A leucine on one strand of the phage tail tube protein offers a hydrophobic resting place for the sheet of a 64-residue minibinder, whose first strand pairs with another strand of this target.

Target sequence: MAIDHNGTPLINGILHSWASIQVAIQGVPLTGITSIEYEDKQEISNKYGAGRYPVGRGVGRITPTAKLTLYLDEVNLLQAKSKTGRLQDLGMFDVLVGYLHPTTGLITYDKVRNCHFSDNARKVKEGDTDIQVELELIPSHIEWGIKA

Starting binder: SKEFLMEIKIKNGKEKVVTYVYRVRDSEGTKFDYYAYDEDTGELLASASKSEEEVAEEFKKAMQ

Predicted starting complex, target first:
Amino acid sequence: MAIDHNGTPLINGILHSWASIQVAIQGVPLTGITSIEYEDKQEISNKYGAGRYPVGRGVGRITPTAKLTLYLDEVNLLQAKSKTGRLQDLGMFDVLVGYLHPTTGLITYDKVRNCHFSDNARKVKEGDTDIQVELELIPSHIEWGIKA
Amino acid sequence: SKEFLMEIKIKNGKEKVVTYVYRVRDSEGTKFDYYAYDEDTGELLASASKSEEEVAEEFKKAMQ
């Protein structure tokens, strides 16, 4: 039986992943997560021909971004799972996120799809308890508001 | 006791919303408290509480 950082017993492996963020890498749940940040941005621009008025609208590329913050101990465990010691070599994984929607007052679930870690560069954040590491993810896309 | 667990930051256009999640343990068990704030103004936009069992069931359904 595995117990999470706070001594909570595991039920079907889900509770150690957490109340609001669930990630499994190579089928193994990731439990030392303290933060996730994600965003979609799509650029919209006008298309012009020879005239002074636009002839149409261009819809640009969707650029998803994500950042995952972990305790240092969890990062070390991830590196040990990698054959090369590189986080980039851990393959693709999804991140399931449950957050409180400010308009509805309900927990809403998003899925950040097909993530890779983007590099080994680490940005250290000082916390009150343990060292935290911010890691950049490269997702393919974000599924907003999936059904629970 | 009440313990901060994690934060979830979402940027939607120009608006930034952060959800803070706390674990609350007492004699009746464990629950999770959620607070959603506007990150720029610090305004509390919404709050909620869910039992540990409710959260586990909802994530299980969402993963299907």

All structures and effects here are computed by comparing predicted complexes, and none is measured. Each variant is built on the working design, the best so far, and judged against it.

## Variant 1: E7K+K50M

Binder Glu7 pairs its backbone with the target's strand and hydrogen-bonds to Ser35 there, while binder Lys50 touches target Ile107. Does E7K+K50M bring about stronger predicted binding?

Prediction: No, binding weakens sharply. No reliable pose emerges. Reversing the charge on the pairing strand may be responsible, but the substitutions cannot be separated.

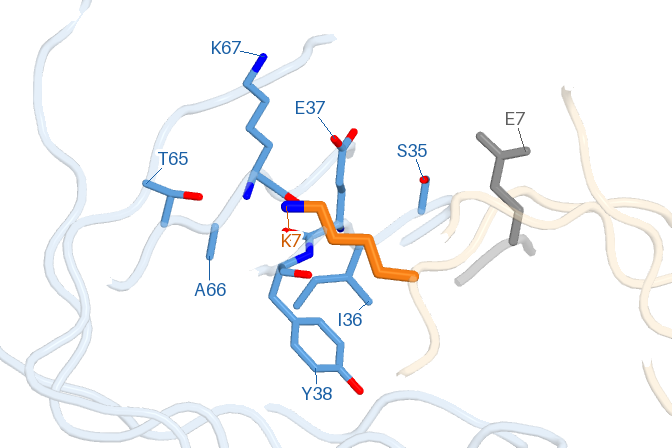
E7K overlaid on the earlier pose near target Ser35 and Glu37, with the old side chain gray, the new orange and target residues blue. Each close-up shows one of several predicted models, with close polar atoms joined by dashes; some don't hold up in repeat predictions, and the text doesn't count them.

## Variant 2: E3Q+K61P

Binder Glu3 has no steady target contact, and helical Lys61 touches target Ala148. Is E3Q+K61P worth pursuing for modelled binding?

Prediction: No, it binds far worse. The binder cannot be placed with confidence. Proline lacks a backbone hydrogen-bond donor and may distort the helix.

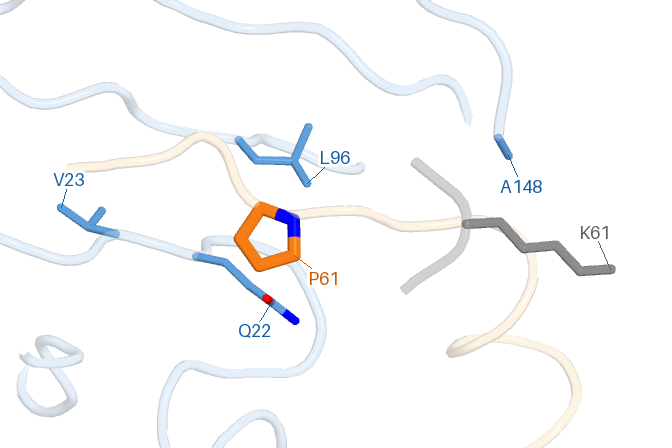
K61P overlaid on the earlier pose near target Leu96 and Ala148.

## Variant 3: L45F+K61E

Binder Leu45 rests on target Pro102, and Lys61 on target Ala148. What is the predicted effect of L45F+K61E on binding?

Prediction: Negative, and strongly so. The pose is uncertain. Phenylalanine may crowd the target's loop, or losing Lys61 may matter both here and in variant 2.

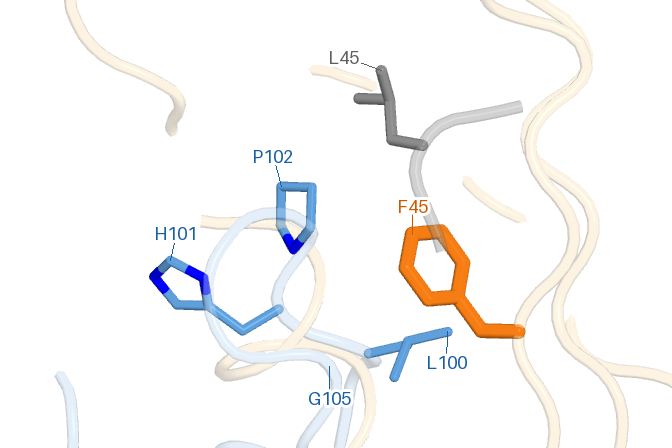
L45F overlaid on the earlier pose near target His101 and Pro102.

## Variant 4: M6I+V21I

Binder Met6 lies against target Trp18, Ser20, Ile21 and Thr34, while binder Val21 grazes target Ala19 and Ser20. Should we expect M6I+V21I to leave binding intact, or change it?

Prediction: Change it, for the worse. The binder shifts, bringing Ile6 to target Ile11 and His16 and leaving its own Ile21 without a steady partner. Binder Thr19 loses its hydrogen bond to target Leu100, and Phe59 leaves target Gln22. These losses plausibly explain the decline.

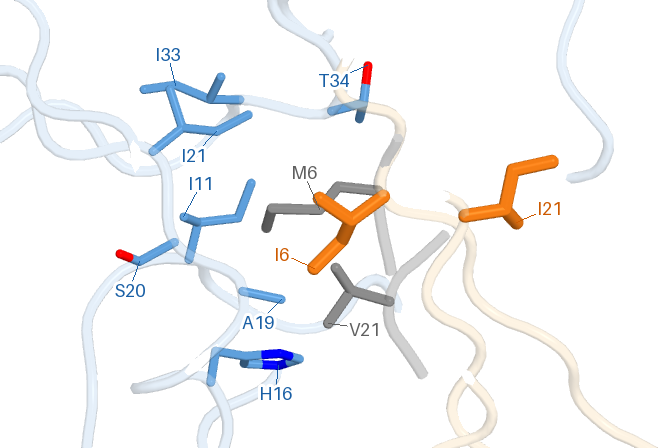
M6I+V21I with target Ile11, His16, Ala19 and Ser20.

## Variant 5: I10V+R23L

Binder Ile10 sits among target Tyr38, Tyr99 and Trp144, and Arg23 brushes target Thr8. Does I10V+R23L leave predicted binding unchanged?

Prediction: Yes, essentially unchanged. Val10 keeps the same aromatic neighbours, suggesting they tolerate a smaller branched side chain. Binder Leu23 and Phe32 reach target His16, and Lys11 gains a salt bridge to target Glu37, without net benefit. The starting binder remains the working design.

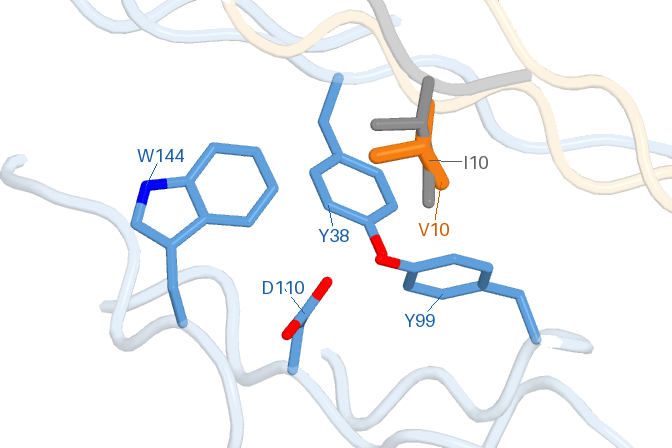
I10V with target Tyr38, Tyr99 and Trp144.

## Variant 6: M6I+A48E+E58D

Binder Met6 contacts the patch around target Ile21, Ala48 touches target Leu100, and Glu58 hydrogen-bonds to target Tyr109. Would M6I+A48E+E58D be expected to bind any differently?

Prediction: Yes, much more weakly. No dependable complex forms. A charge beside the hydrophobic Leu100 is one plausible cause.

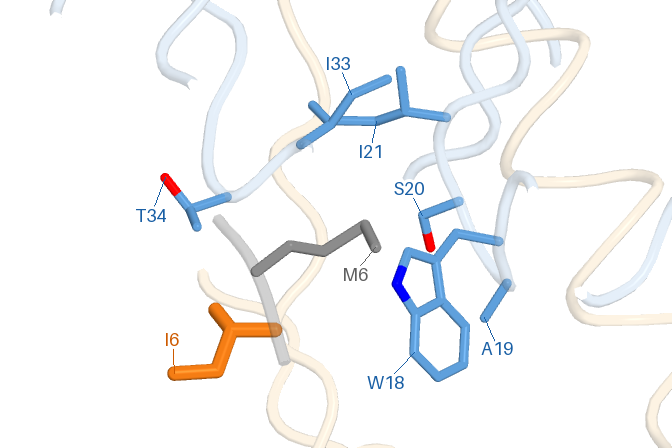
M6I overlaid on the earlier pose near target Trp18, Ile21 and Thr34.

## Variant 7: F32H

Phe32, on the binder's third strand, leans on target Trp18 and Ala19. Does F32H strengthen predicted binding?

Prediction: No, binding weakens greatly. This substitution alone leaves the pose unresolved. The smaller, more polar histidine probably covers this nonpolar patch poorly.

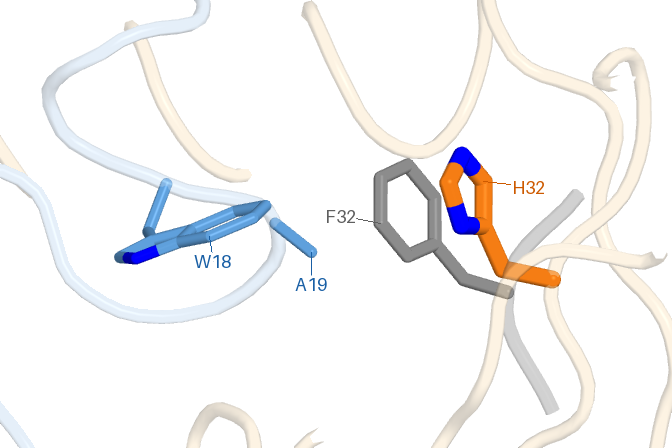
F32H overlaid on the earlier pose near target Trp18 and Ala19.

## Variant 8: A36F+E58Q

Binder Ala36 touches target Leu100, and Glu58 hydrogen-bonds to target Tyr109. Is A36F+E58Q worth pursuing for predicted binding?

Prediction: No, it binds worse. Phe36 spreads across target Tyr99, Leu100 and Pro102, while Gln58 touches target Ile107 and Tyr109 without the hydrogen bond. The new ring may displace its neighbours: binder Ile8 leaves Tyr99, Val17 leaves Pro102, and Thr19 loses its bond to Leu100.

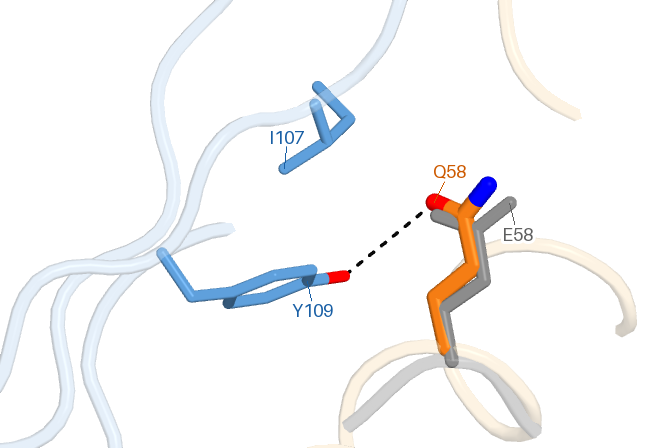
E58Q with target Ile107 and Tyr109.

## Variant 9: E3R+E7A+E58D

Binder Glu3 has no lasting partner, whereas Glu7 and Glu58 hydrogen-bond to target Ser35 and Tyr109, respectively. What is the modelled effect of E3R+E7A+E58D?

Prediction: Negative, by a wide margin. Placement becomes unreliable. Alanine cannot make a side-chain hydrogen bond and aspartate has a shorter reach, so either could contribute.

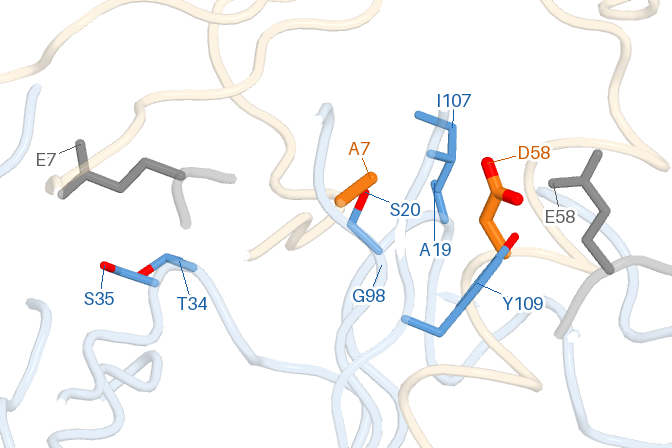
E7A+E58D overlaid on the earlier pose near target Ser35 and Tyr109.

## Variant 10: M6S+R23H+Y34W

Binder Met6 meets the patch around target Ile21, Arg23 skims target Thr8, and Tyr34 covers target Leu100 and Ile107. Should we expect M6S+R23H+Y34W to preserve binding or change it?

Prediction: Change it, much for the worse. The binder finds no convincing position. Serine may give up useful hydrophobic contact, and tryptophan may be too bulky.

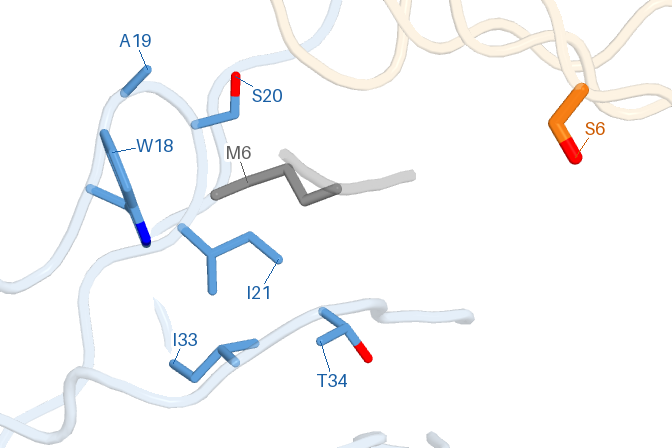
M6S overlaid on the earlier pose near target Trp18, Ile21 and Thr34.

## Variant 11: A48L

Ala48, on the binder's fourth strand, touches target Leu100. Does A48L leave computed binding unchanged?

Prediction: No, binding goes up. Leu48 keeps that contact and extends to target Leu106 and Ile107, probably burying nonpolar surface that alanine cannot reach. A48L joins the working design.

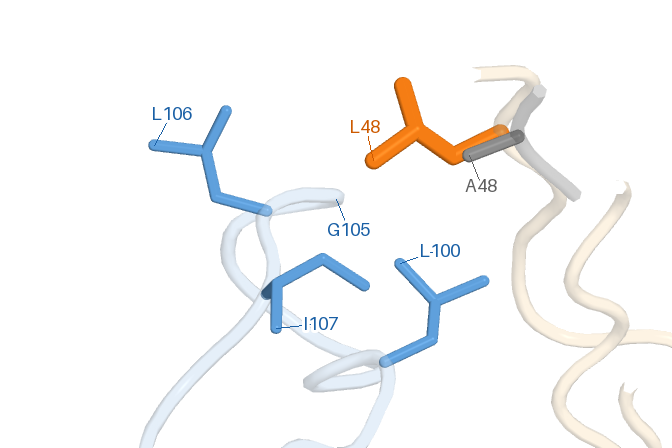
A48L with target Leu100, Leu106 and Ile107.

## Variant 12: M6I+N12R

Binder Met6 now contacts target Ser17, Ser20, Ile21 and Thr34, while Asn12, further along the same binder strand, has no steady partner. Would M6I+N12R be expected to bind any differently?

Prediction: Yes, more strongly. Ile6 keeps target Ile21 and Thr34, and Arg12 lies against target Trp144, perhaps making a cation–π interaction. M6I also appears in poorer variants, which points toward Arg12, but neither is tested alone. Both are carried forward.

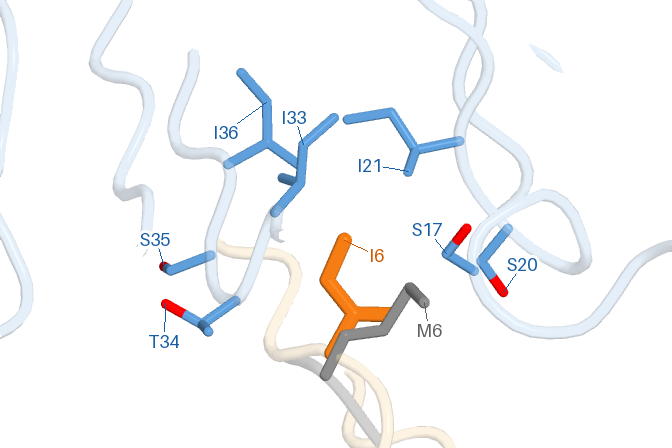
M6I with target Ile21 and Thr34.

## Variant 13: V21E+Y35L+M63E

Binder Val21 and Tyr35 just graze target Ser20 and Leu100, respectively, and Met63 rests on target Gln22 and Leu96. Does V21E+Y35L+M63E bring stronger predicted binding?

Prediction: No, binding weakens. Glu21 hydrogen-bonds to target Ala19 and Ser20, while Glu63 bonds to target Gln22 but loses Leu96. The new bonds may not repay the cost of stripping water from the charged groups.

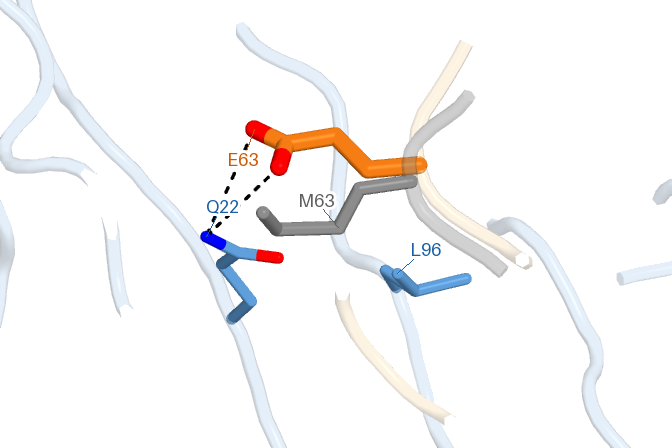
M63E with target Gln22 and Leu96.

## Variant 14: E7L+E58R+F59M

Binder Glu7 and Glu58 hydrogen-bond to target Ser35 and Tyr109, respectively. Binder Phe59 spans target Ala19 through Gln22, Leu96 and Tyr109. Is E7L+E58R+F59M worth pursuing for modelled binding?

Prediction: No, it binds far worse. There is no trustworthy pose to inspect. Every variant replacing Glu7 shares this fate, suggesting its side chain matters, although it never changes alone.

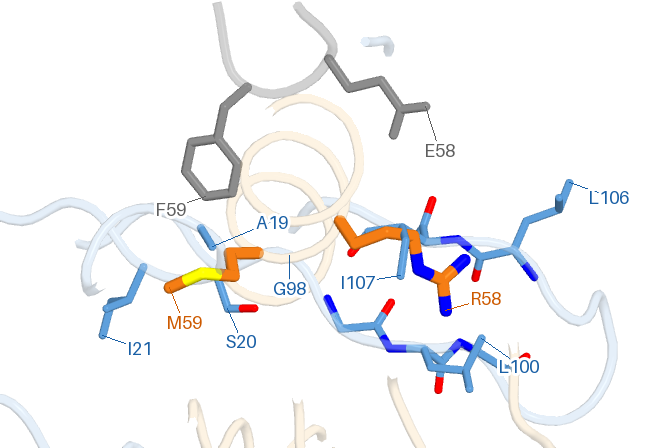
E58R+F59M overlaid on the earlier pose near target Ala19, Ser20 and Ile107.

## Variant 15: R25V+E58L+F59L

Binder Arg25 makes no steady target contact. On the helix, Glu58 bonds to target Tyr109, and Phe59 covers the patch around target Gln22 and Leu96. What, is the predicted effect of R25V+E58L+F59L?

Prediction: Positive. Leu58 meets target Ile107 and Tyr109, Leu59 meets target Trp18, Gln22 and Tyr109, and Val25 stays unengaged. Binder Glu52, Val55 and Ala56 gain contact with target Trp18, while Ala62 and Met63 leave target Leu96. Better packing around Trp18 may outweigh the lost hydrogen bond. The substitutions are kept as a group.

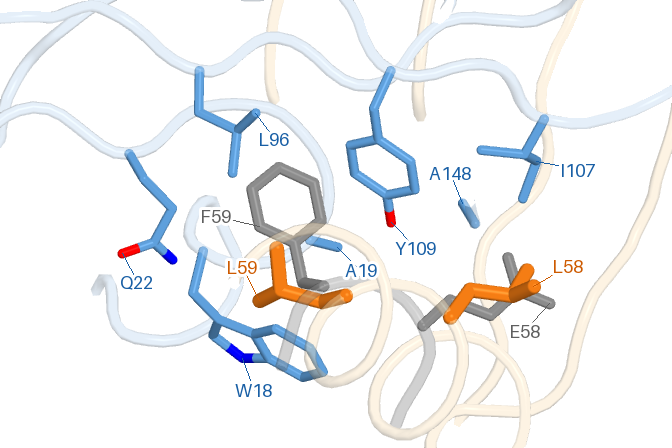
E58L+F59L with target Trp18, Gln22, Ile107 and Tyr109.

## Variant 16: K11R+A36L+K50F

Binder Lys11 pairs its backbone with target Tyr38, forms a salt bridge with Glu37 and touches Glu39. Binder Ala36 meets target Leu100, and Lys50 brushes target Ile107. Should we expect K11R+A36L+K50F to leave binding intact, or change it?

Prediction: Change it, greatly for the worse. The pose is too uncertain to show why, though extra bulk at position 36 is a suspect, as in variant 8.

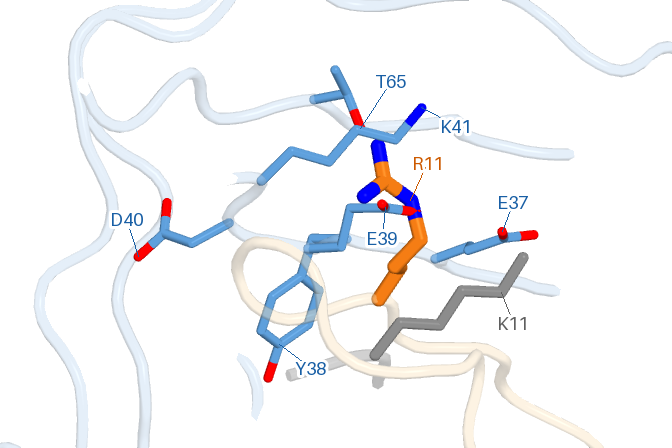
K11R overlaid on the earlier pose near target Glu37, Tyr38 and Glu39.

## What the target wants

The best design is variant 15, carrying M6I+N12R+R25V+A48L+E58L+F59L, and it is predicted to bind far better than the starting binder.

Final sequence: SKEFLIEIKIKRGKEKVVTYVYRVVDSEGTKFDYYAYDEDTGELLASLSKSEEEVAELLKKAMQ

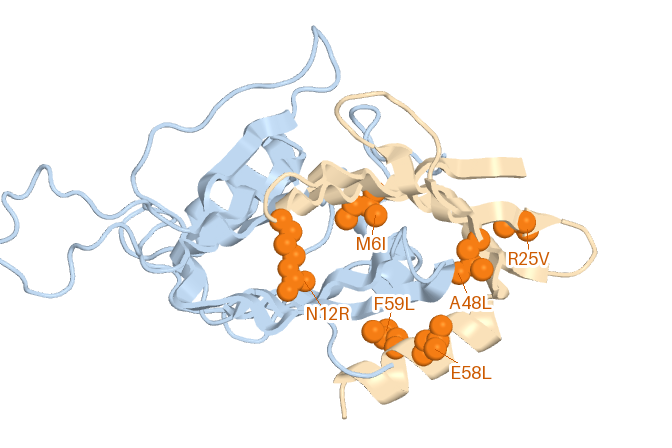
The final complex, with the target pale blue, the binder pale orange and the substituted side chains as orange spheres.

The predictions favor a binder strand whose positions 7, 9 and 11 pair with the backbone of target Thr34, Ile36 and Tyr38. Along that strand they favor aliphatic side chains at 6, 8 and 10, glutamate at 7, lysine at 11 and probably arginine at 12, beside target Trp144.

Across the binder's sheet, the clearest evidence supports leucine at 48, against target Leu100 and Ile107, and phenylalanine at 32, against target Trp18. On the helix, leucines at 58 and 59 appear to suit the surface around target Tyr109 and Trp18.

The predictions disfavor histidine at binder position 32. Less certainly, because these changes come in combinations, they disfavor replacing Glu7 or Lys61, enlarging Ala36, and placing glutamate at 21, 48 or 63. Added contacts alone do not ensure better predicted binding.